Redesigning a minibinder for a phosphomevalonate dehydratase small subunit-like protein

The target was a bacterial phosphomevalonate dehydratase small subunit-like domain-containing protein, possibly just one domain of it.

Target sequence: MTAPQAAETFACHKISGGAASGEVLFSQDDICFYLCDPETGQVIEDGHCLHGVSVSGKILVFPSGKGSSVVQTDGLYQLAMRGNAPKAVVVQHPDTVLVATCIILDVPMVDRVEAAFYEQVKTGDTVQVDASSGVIQLIGRA

Starting minibinder: DLREALRELYRSLSEEEREALEEDEEFRARIERSYIRFLEYVGEEEDEEDEREAKSVWRSFMLLIIRRWRRFRRRQ

Backbone model:
Amino acid sequence: MTAPQAAETFACHKISGGAASGEVLFSQDDICFYLCDPETGQVIEDGHCLHGVSVSGKILVFPSGKGSSVVQTDGLYQLAMRGNAPKAVVVQHPDTVLVATCIILDVPMVDRVEAAFYEQVKTGDTVQVDASSGVIQLIGRA
Amino acid sequence: DLREALRELYRSLSEEEREALEEDEEFRARIERSYIRFLEYVGEEEDEEDEREAKSVWRSFMLLIIRRWRRFRRRQ
Repeated sequence: MTAPQAAETFACHKISGGAASGEVLFSQDDICFYLCDPETGQVIEDGHCLHGVSVSGKILVFPSGKGSSVVQTDGLYQLAMRGNAPKAVVVQHPDTVLVATCIILDVPMVDRVEAAFYEQVKTGDTVQVDASSGVIQLIGRA
Repeated sequence: DLREALRELYRSLSEEEREALEEDEEFRARIERSYIRFLEYVGEEEDEEDEREAKSVWRSFMLLIIRRWRRFRRRQ
């Protein structure tokens, strides 16, 4: 029986402001939102580590975005229209297309998260991402 | 400067894009706010070539967003 480190926080860098709390979903593969089903939020890209898993309402953590400005923007827009967008985006390697997309759609986005975050937080944990303050707070473990 | 940044934005728009922003004050405010935040992000790059490339991406992006936003508004 190991108690979590309650209220543990991790510094990060704001890209798109706002705050959101939700269940963490880690992706080892890059994300193209156009390759998500807007009706369910499920990743439909063949061979993707999250294939069949919904990004809807998640604190989505992934290495980088991919795809052209057309497909990335349209993908996240279609998800948002149906209420299936992630609540926040955490990336290791931001790209201009993803940045512009998150800013205009008001999706909180951060990068440069402390290494401890990646070591201690897992899919299923609940965190608050406060992009405006540059902090992620672990609220609960799965 | 905020005024100069917004002038730059408007100079870069097509006639169609300017008309779209003039038709919807709330949408115009969002575009202006988003452009300013985007420039703040780009200013962190510190490389003139990267800054130029980022602004080029934004211009390609604007046409797409303006046309999709008009459709989004009409469905609501």

All structures and binding changes described here were computed, and none was observed in an experiment.

The first variant, R75K, left predicted affinity about the same. Arg75, in the binder's fourth helix, had rested against the target's Met81, whereas lysine found no steady partner. That contact seemed to be worth little, and the starting sequence remained the working design.

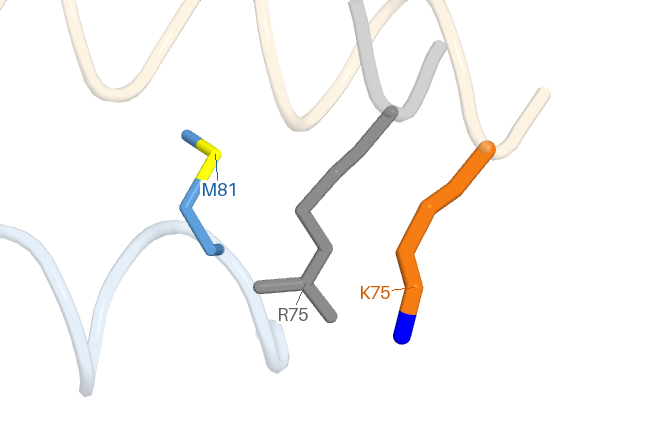
R75K near the target's Met81, with the old side chain in gray, the new one in orange and the target's residues in blue. These views use one predicted model apiece and draw its polar contacts as dashes; a bond that most other predictions lack is treated as absent in the text.

R71Y, in the same helix, also came out level in the prediction. The binder's Arg71 had only grazed the target's Tyr77, and the new tyrosine made no lasting contact, so it was not kept.

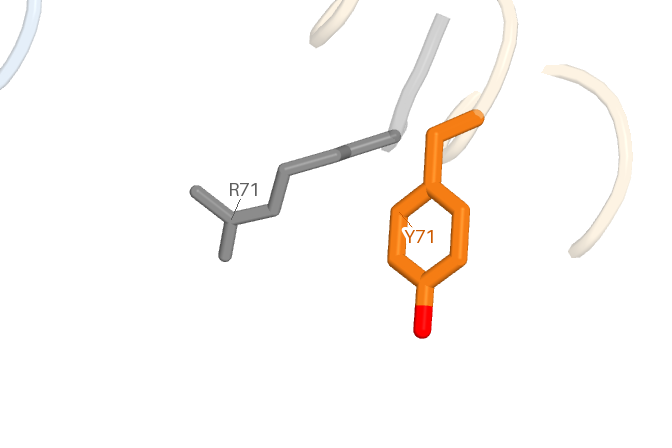
R71Y, with no target residue close enough to be drawn.

F61Y was predicted to destabilize the complex. Phe61, also in the fourth helix, had been nestled among the target's Thr73, Ala100, Thr101 and Ile104. With tyrosine, the binder could not be placed reliably, so any explanation is tentative, but an added hydroxyl may have been hard to fit into this largely nonpolar site.

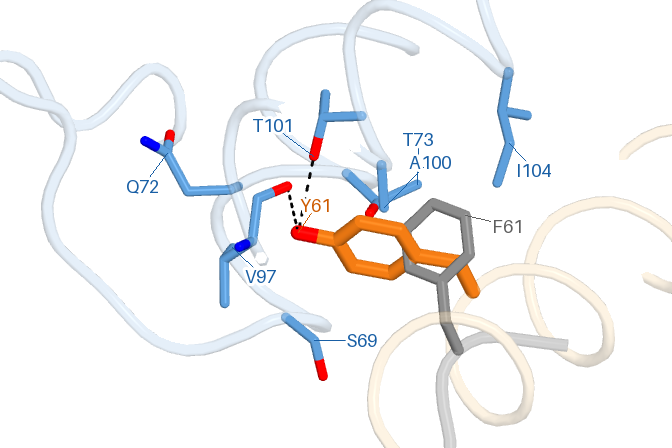
F61Y among the target's Thr73, Val97, Ala100, Thr101 and Ile104.

R75E made no appreciable difference to predicted binding. Like lysine, glutamate lost the binder's contact with the target's Met81. Even reversing the charge was tolerated, suggesting that position 75 lay outside the important part of the interface.

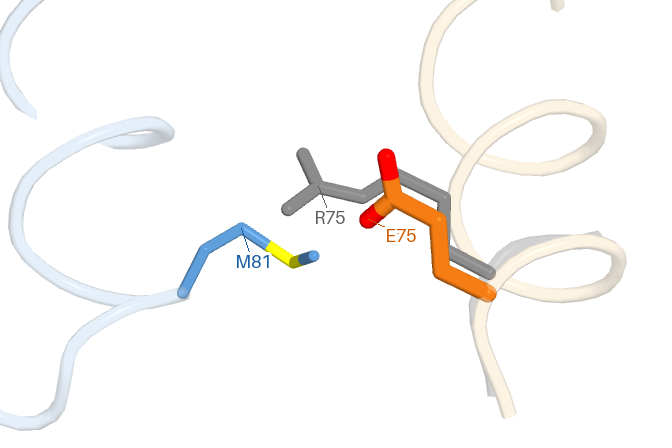
R75E beside the target's Met81.

With F61V, predicted affinity increased sharply. Valine kept the phenylalanine's contacts with the target's Thr73 and Ala100 but gave up Thr101 and Ile104. Elsewhere, the binder's Ile65 gained packing against the target's Leu105, and the binder's Arg37 against Lys14. The aromatic ring may have been too bulky, with a compact hydrophobic side chain letting the helices settle together better. This variant became the working design.

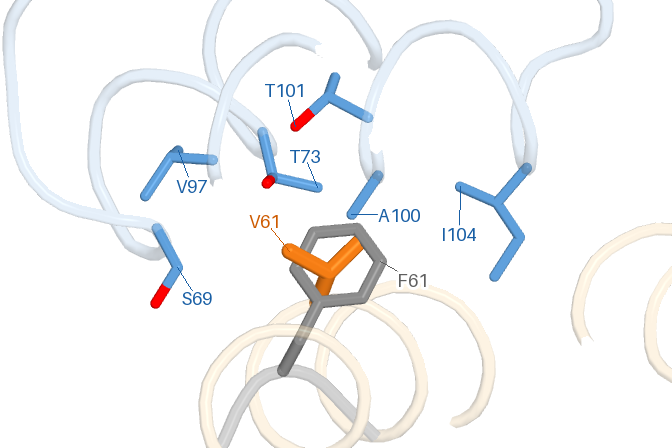
F61V facing the target's Thr73, Val97, Ala100, Thr101 and Ile104.

V61A was expected to be a weaker binder than the new working design. Alanine still touched the target's Thr73 but no longer reached Ala100. In the binder's third helix, Ile31 lost its packing on the target's Ile104, and Ser34 and Arg37 lost hydrogen bonds to the target backbone, although Arg37 gained a salt bridge to Asp106. Alanine probably underfilled a space that the aromatic rings had crowded, so valine stayed.

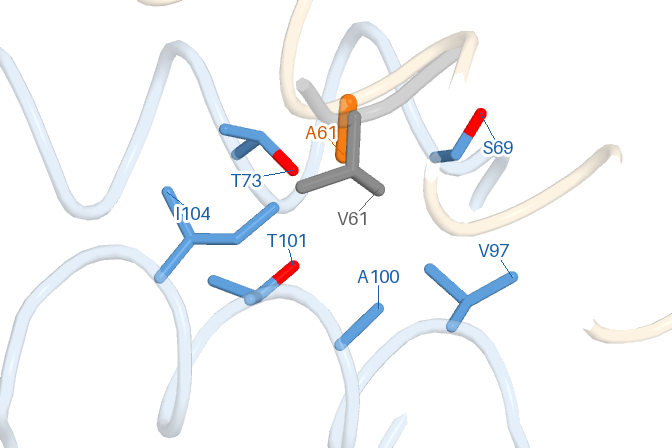
V61A with the target's Thr73, Ala100 and neighboring residues.

R68Q was predicted to leave the complex about as stable as before. In the fourth helix, the binder's Arg68 had formed a salt bridge with the target's Asp74 and leaned on Tyr77. Glutamine kept the Tyr77 packing and traded the salt bridge for a hydrogen bond to Gln78, while other contacts shifted. The charge pair appeared replaceable, but with no gain, arginine was retained.

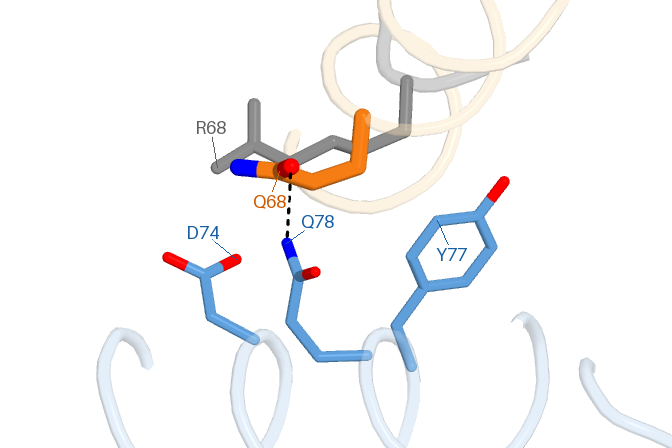
R68Q next to the target's Asp74, Tyr77 and Gln78.

For F38Y, in the third helix, predicted affinity held steady. Both rings lay against the target's Thr96, Val99, Ala100 and Ile103. This site evidently had room for a hydroxyl but did not reward it, and the binder kept Phe38.

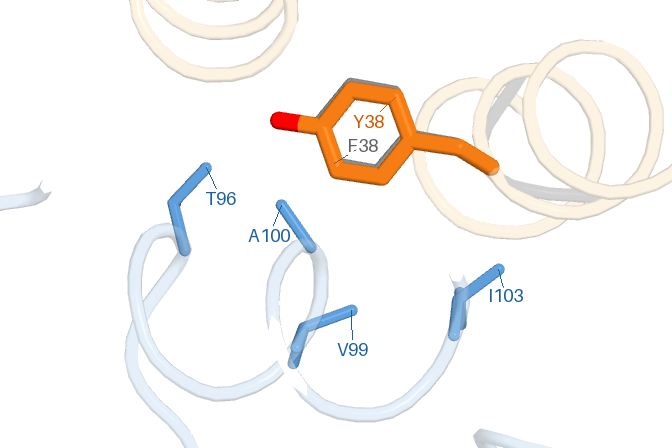
F38Y against the target's Thr96, Val99, Ala100 and Ile103.

S60R came out behind in the prediction and was dropped. At this fourth-helix position, serine and arginine alike only brushed the target's Ser69. The differences lay elsewhere: the binder's Ile31, Ser34 and Trp58 lost contacts with the target's Ile104, Ile103 and Ala100, respectively, while its Val61 gained Thr101. The long, charged side chain may have disturbed the fit indirectly.

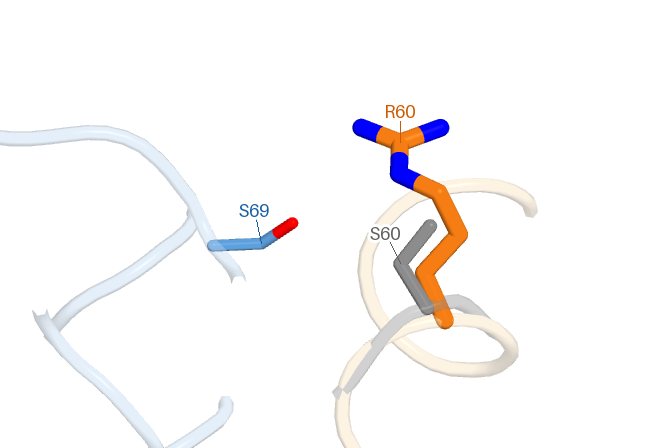
S60R near the target's Ser69.

W69Q was predicted to stabilize the complex. The binder's Trp69, in the fourth helix, had made only glancing contact with the target's Tyr77, whereas glutamine formed a hydrogen bond with it. The binder's Val61 also gained packing on the target's Val97 and Thr101, though Ile31 and Arg37 of the binder lost contacts with Ile104 and Lys14. A flexible polar side chain probably suited this spot better than a large ring with little to rest on. The working design now carried F61V/W69Q.

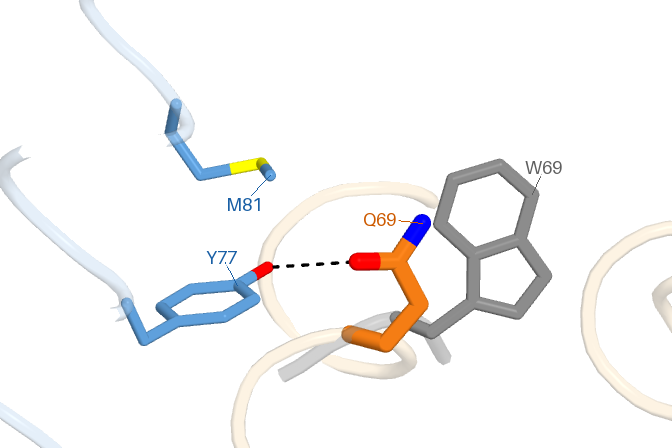
W69Q beside the target's Tyr77 and Met81.

Predicted affinity decreased steeply with A54L. The binder's Ala54, in the fourth helix, had scarcely reached the target's Thr96, and leucine packed against it. The contacts did not explain the loss, although a rigidly bulky group might have been awkward there. Alanine was kept.

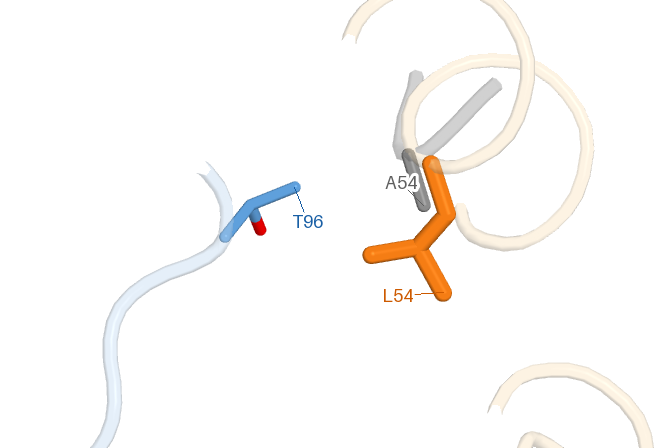
A54L next to the target's Thr96.

F38H was expected to be a much weaker binder. Phenylalanine had covered the target's Thr96, Val99, Ala100 and Ile103, but histidine barely reached even Ile103. The binder's Arg30 also lost its hold on the target's Ile104 and Asp106, and the binder's Val61 slipped off Val97. Since tyrosine had been tolerated, the likely problem was that histidine's smaller, more polar ring covered this hydrophobic patch poorly.

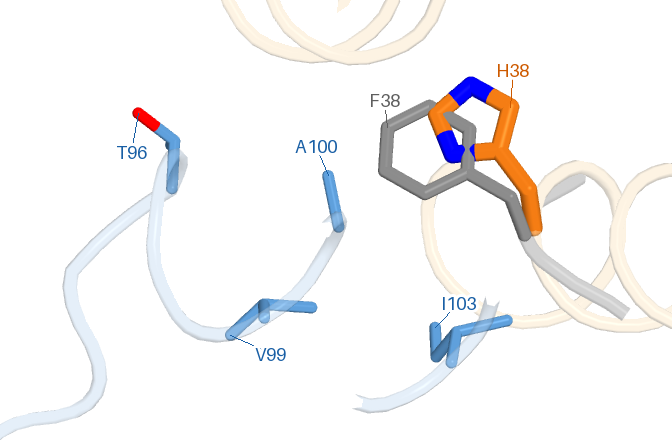
F38H facing the target's Thr96, Val99, Ala100 and Ile103.

A54K came out about even with the working design in the prediction and was not adopted. Lysine packed against the target's Thr96, just as leucine had, so neither that contact nor size alone accounted for leucine's penalty. An unbranched, flexible chain that could turn its charge toward water may simply have been easier to accommodate.

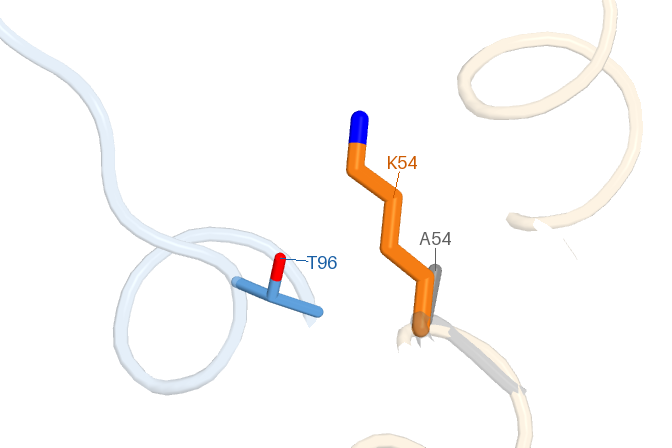
A54K beside the target's Thr96.

With Y41I, predicted affinity decreased. Tyr41, in the binder's third helix, had spanned Ile15 on a target strand and Val99 on a target helix. Isoleucine reached only Ile15, and the binder's Glu44 lost its hydrogen bond to the target's His13. The binder's Arg37 gained packing but also came close to the like-charged Lys14 of the target. Tyrosine's reach seemed to matter, and it stayed.

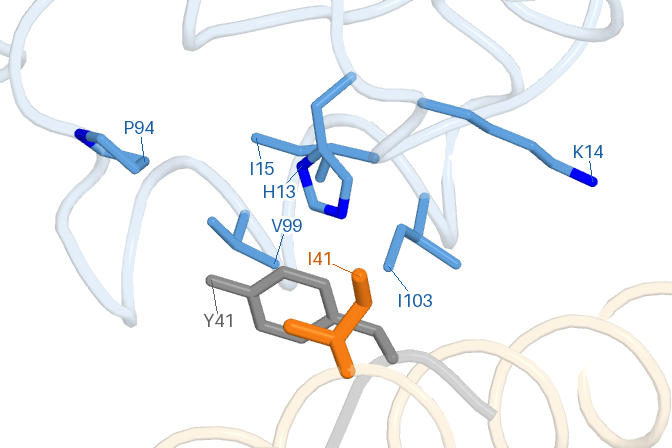
Y41I near the target's His13, Lys14, Ile15 and Val99.

The prediction put W58M behind the working design. Trp58, in the binder's fourth helix, had lain against the target's Ile104, while methionine touched Ala100 instead. Despite some new contacts in the third helix, the binder's Val61 lost the target's Val97 and Thr101, and its Gln69 lost the hydrogen bond to Tyr77. The broad tryptophan ring may have helped hold the fourth helix in position.

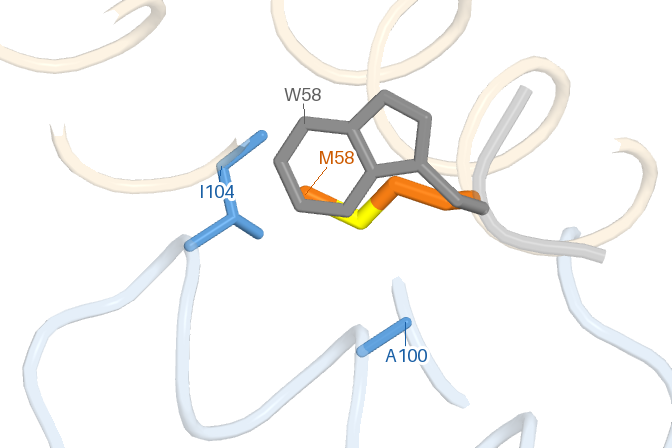
W58M with the target's Ala100 and Ile104.

R30Y was predicted to destabilize the complex severely. Arg30, in the binder's third helix, had made a hydrogen bond to the backbone of the target's Ile104 and a salt bridge to Asp106 in the adjoining loop. Tyrosine kept the hydrogen bond but could not pair with the charge. The binder's Ser34 also came away from the target's Ile103, and its Val61 shifted from Val97 toward Ile104. The salt bridge had probably helped anchor this end of the interface.

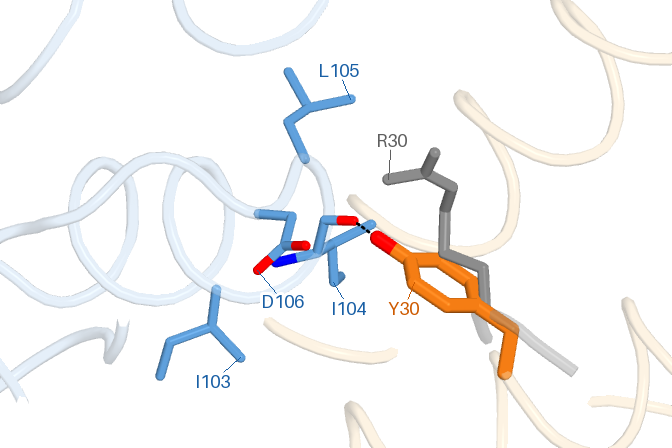
R30Y near the target's Ile103, Ile104, Leu105 and Asp106.

The best design overall was F61V/W69Q, which had a confidently modelled interface and was expected to be a far stronger binder than the starting sequence.

Final design: DLREALRELYRSLSEEEREALEEDEEFRARIERSYIRFLEYVGEEEDEEDEREAKSVWRSVMLLIIRRQRRFRRRQ

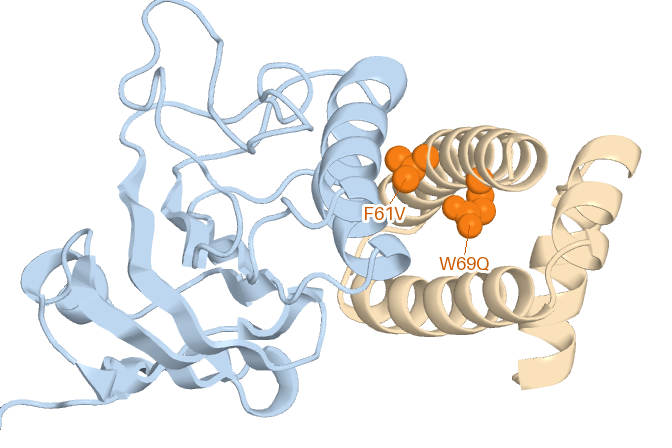
The final complex, with the target in pale blue, the binder in pale orange and the side chains changed by F61V/W69Q as orange spheres.

Taken together, the predictions favored a well-fitted hydrophobic core against the target's helices. Binder position 61, facing the target's Thr73, Val97, Ala100 and Thr101, did best with compact valine, ahead of aromatic rings or alanine. Position 38 needed phenylalanine or tyrosine over the target's Thr96, Val99, Ala100 and Ile103. Tyrosine was preferred at 41 to span the target's Ile15 and Val99, and tryptophan at 58 against Ile104. The binder's Val57, Leu64 and Ile65 completed this surface but were not varied.

Around that core, the predictions favored arginine at binder position 30, paired with the target's Asp106, and glutamine at 69, hydrogen bonded to Tyr77. Position 68 accepted arginine or glutamine, and the mutations at 71 and 75 made little difference. They argued against giving up the charge at 30, putting histidine at 38, shrinking 41 or 58, and placing leucine at 54 or arginine at 60.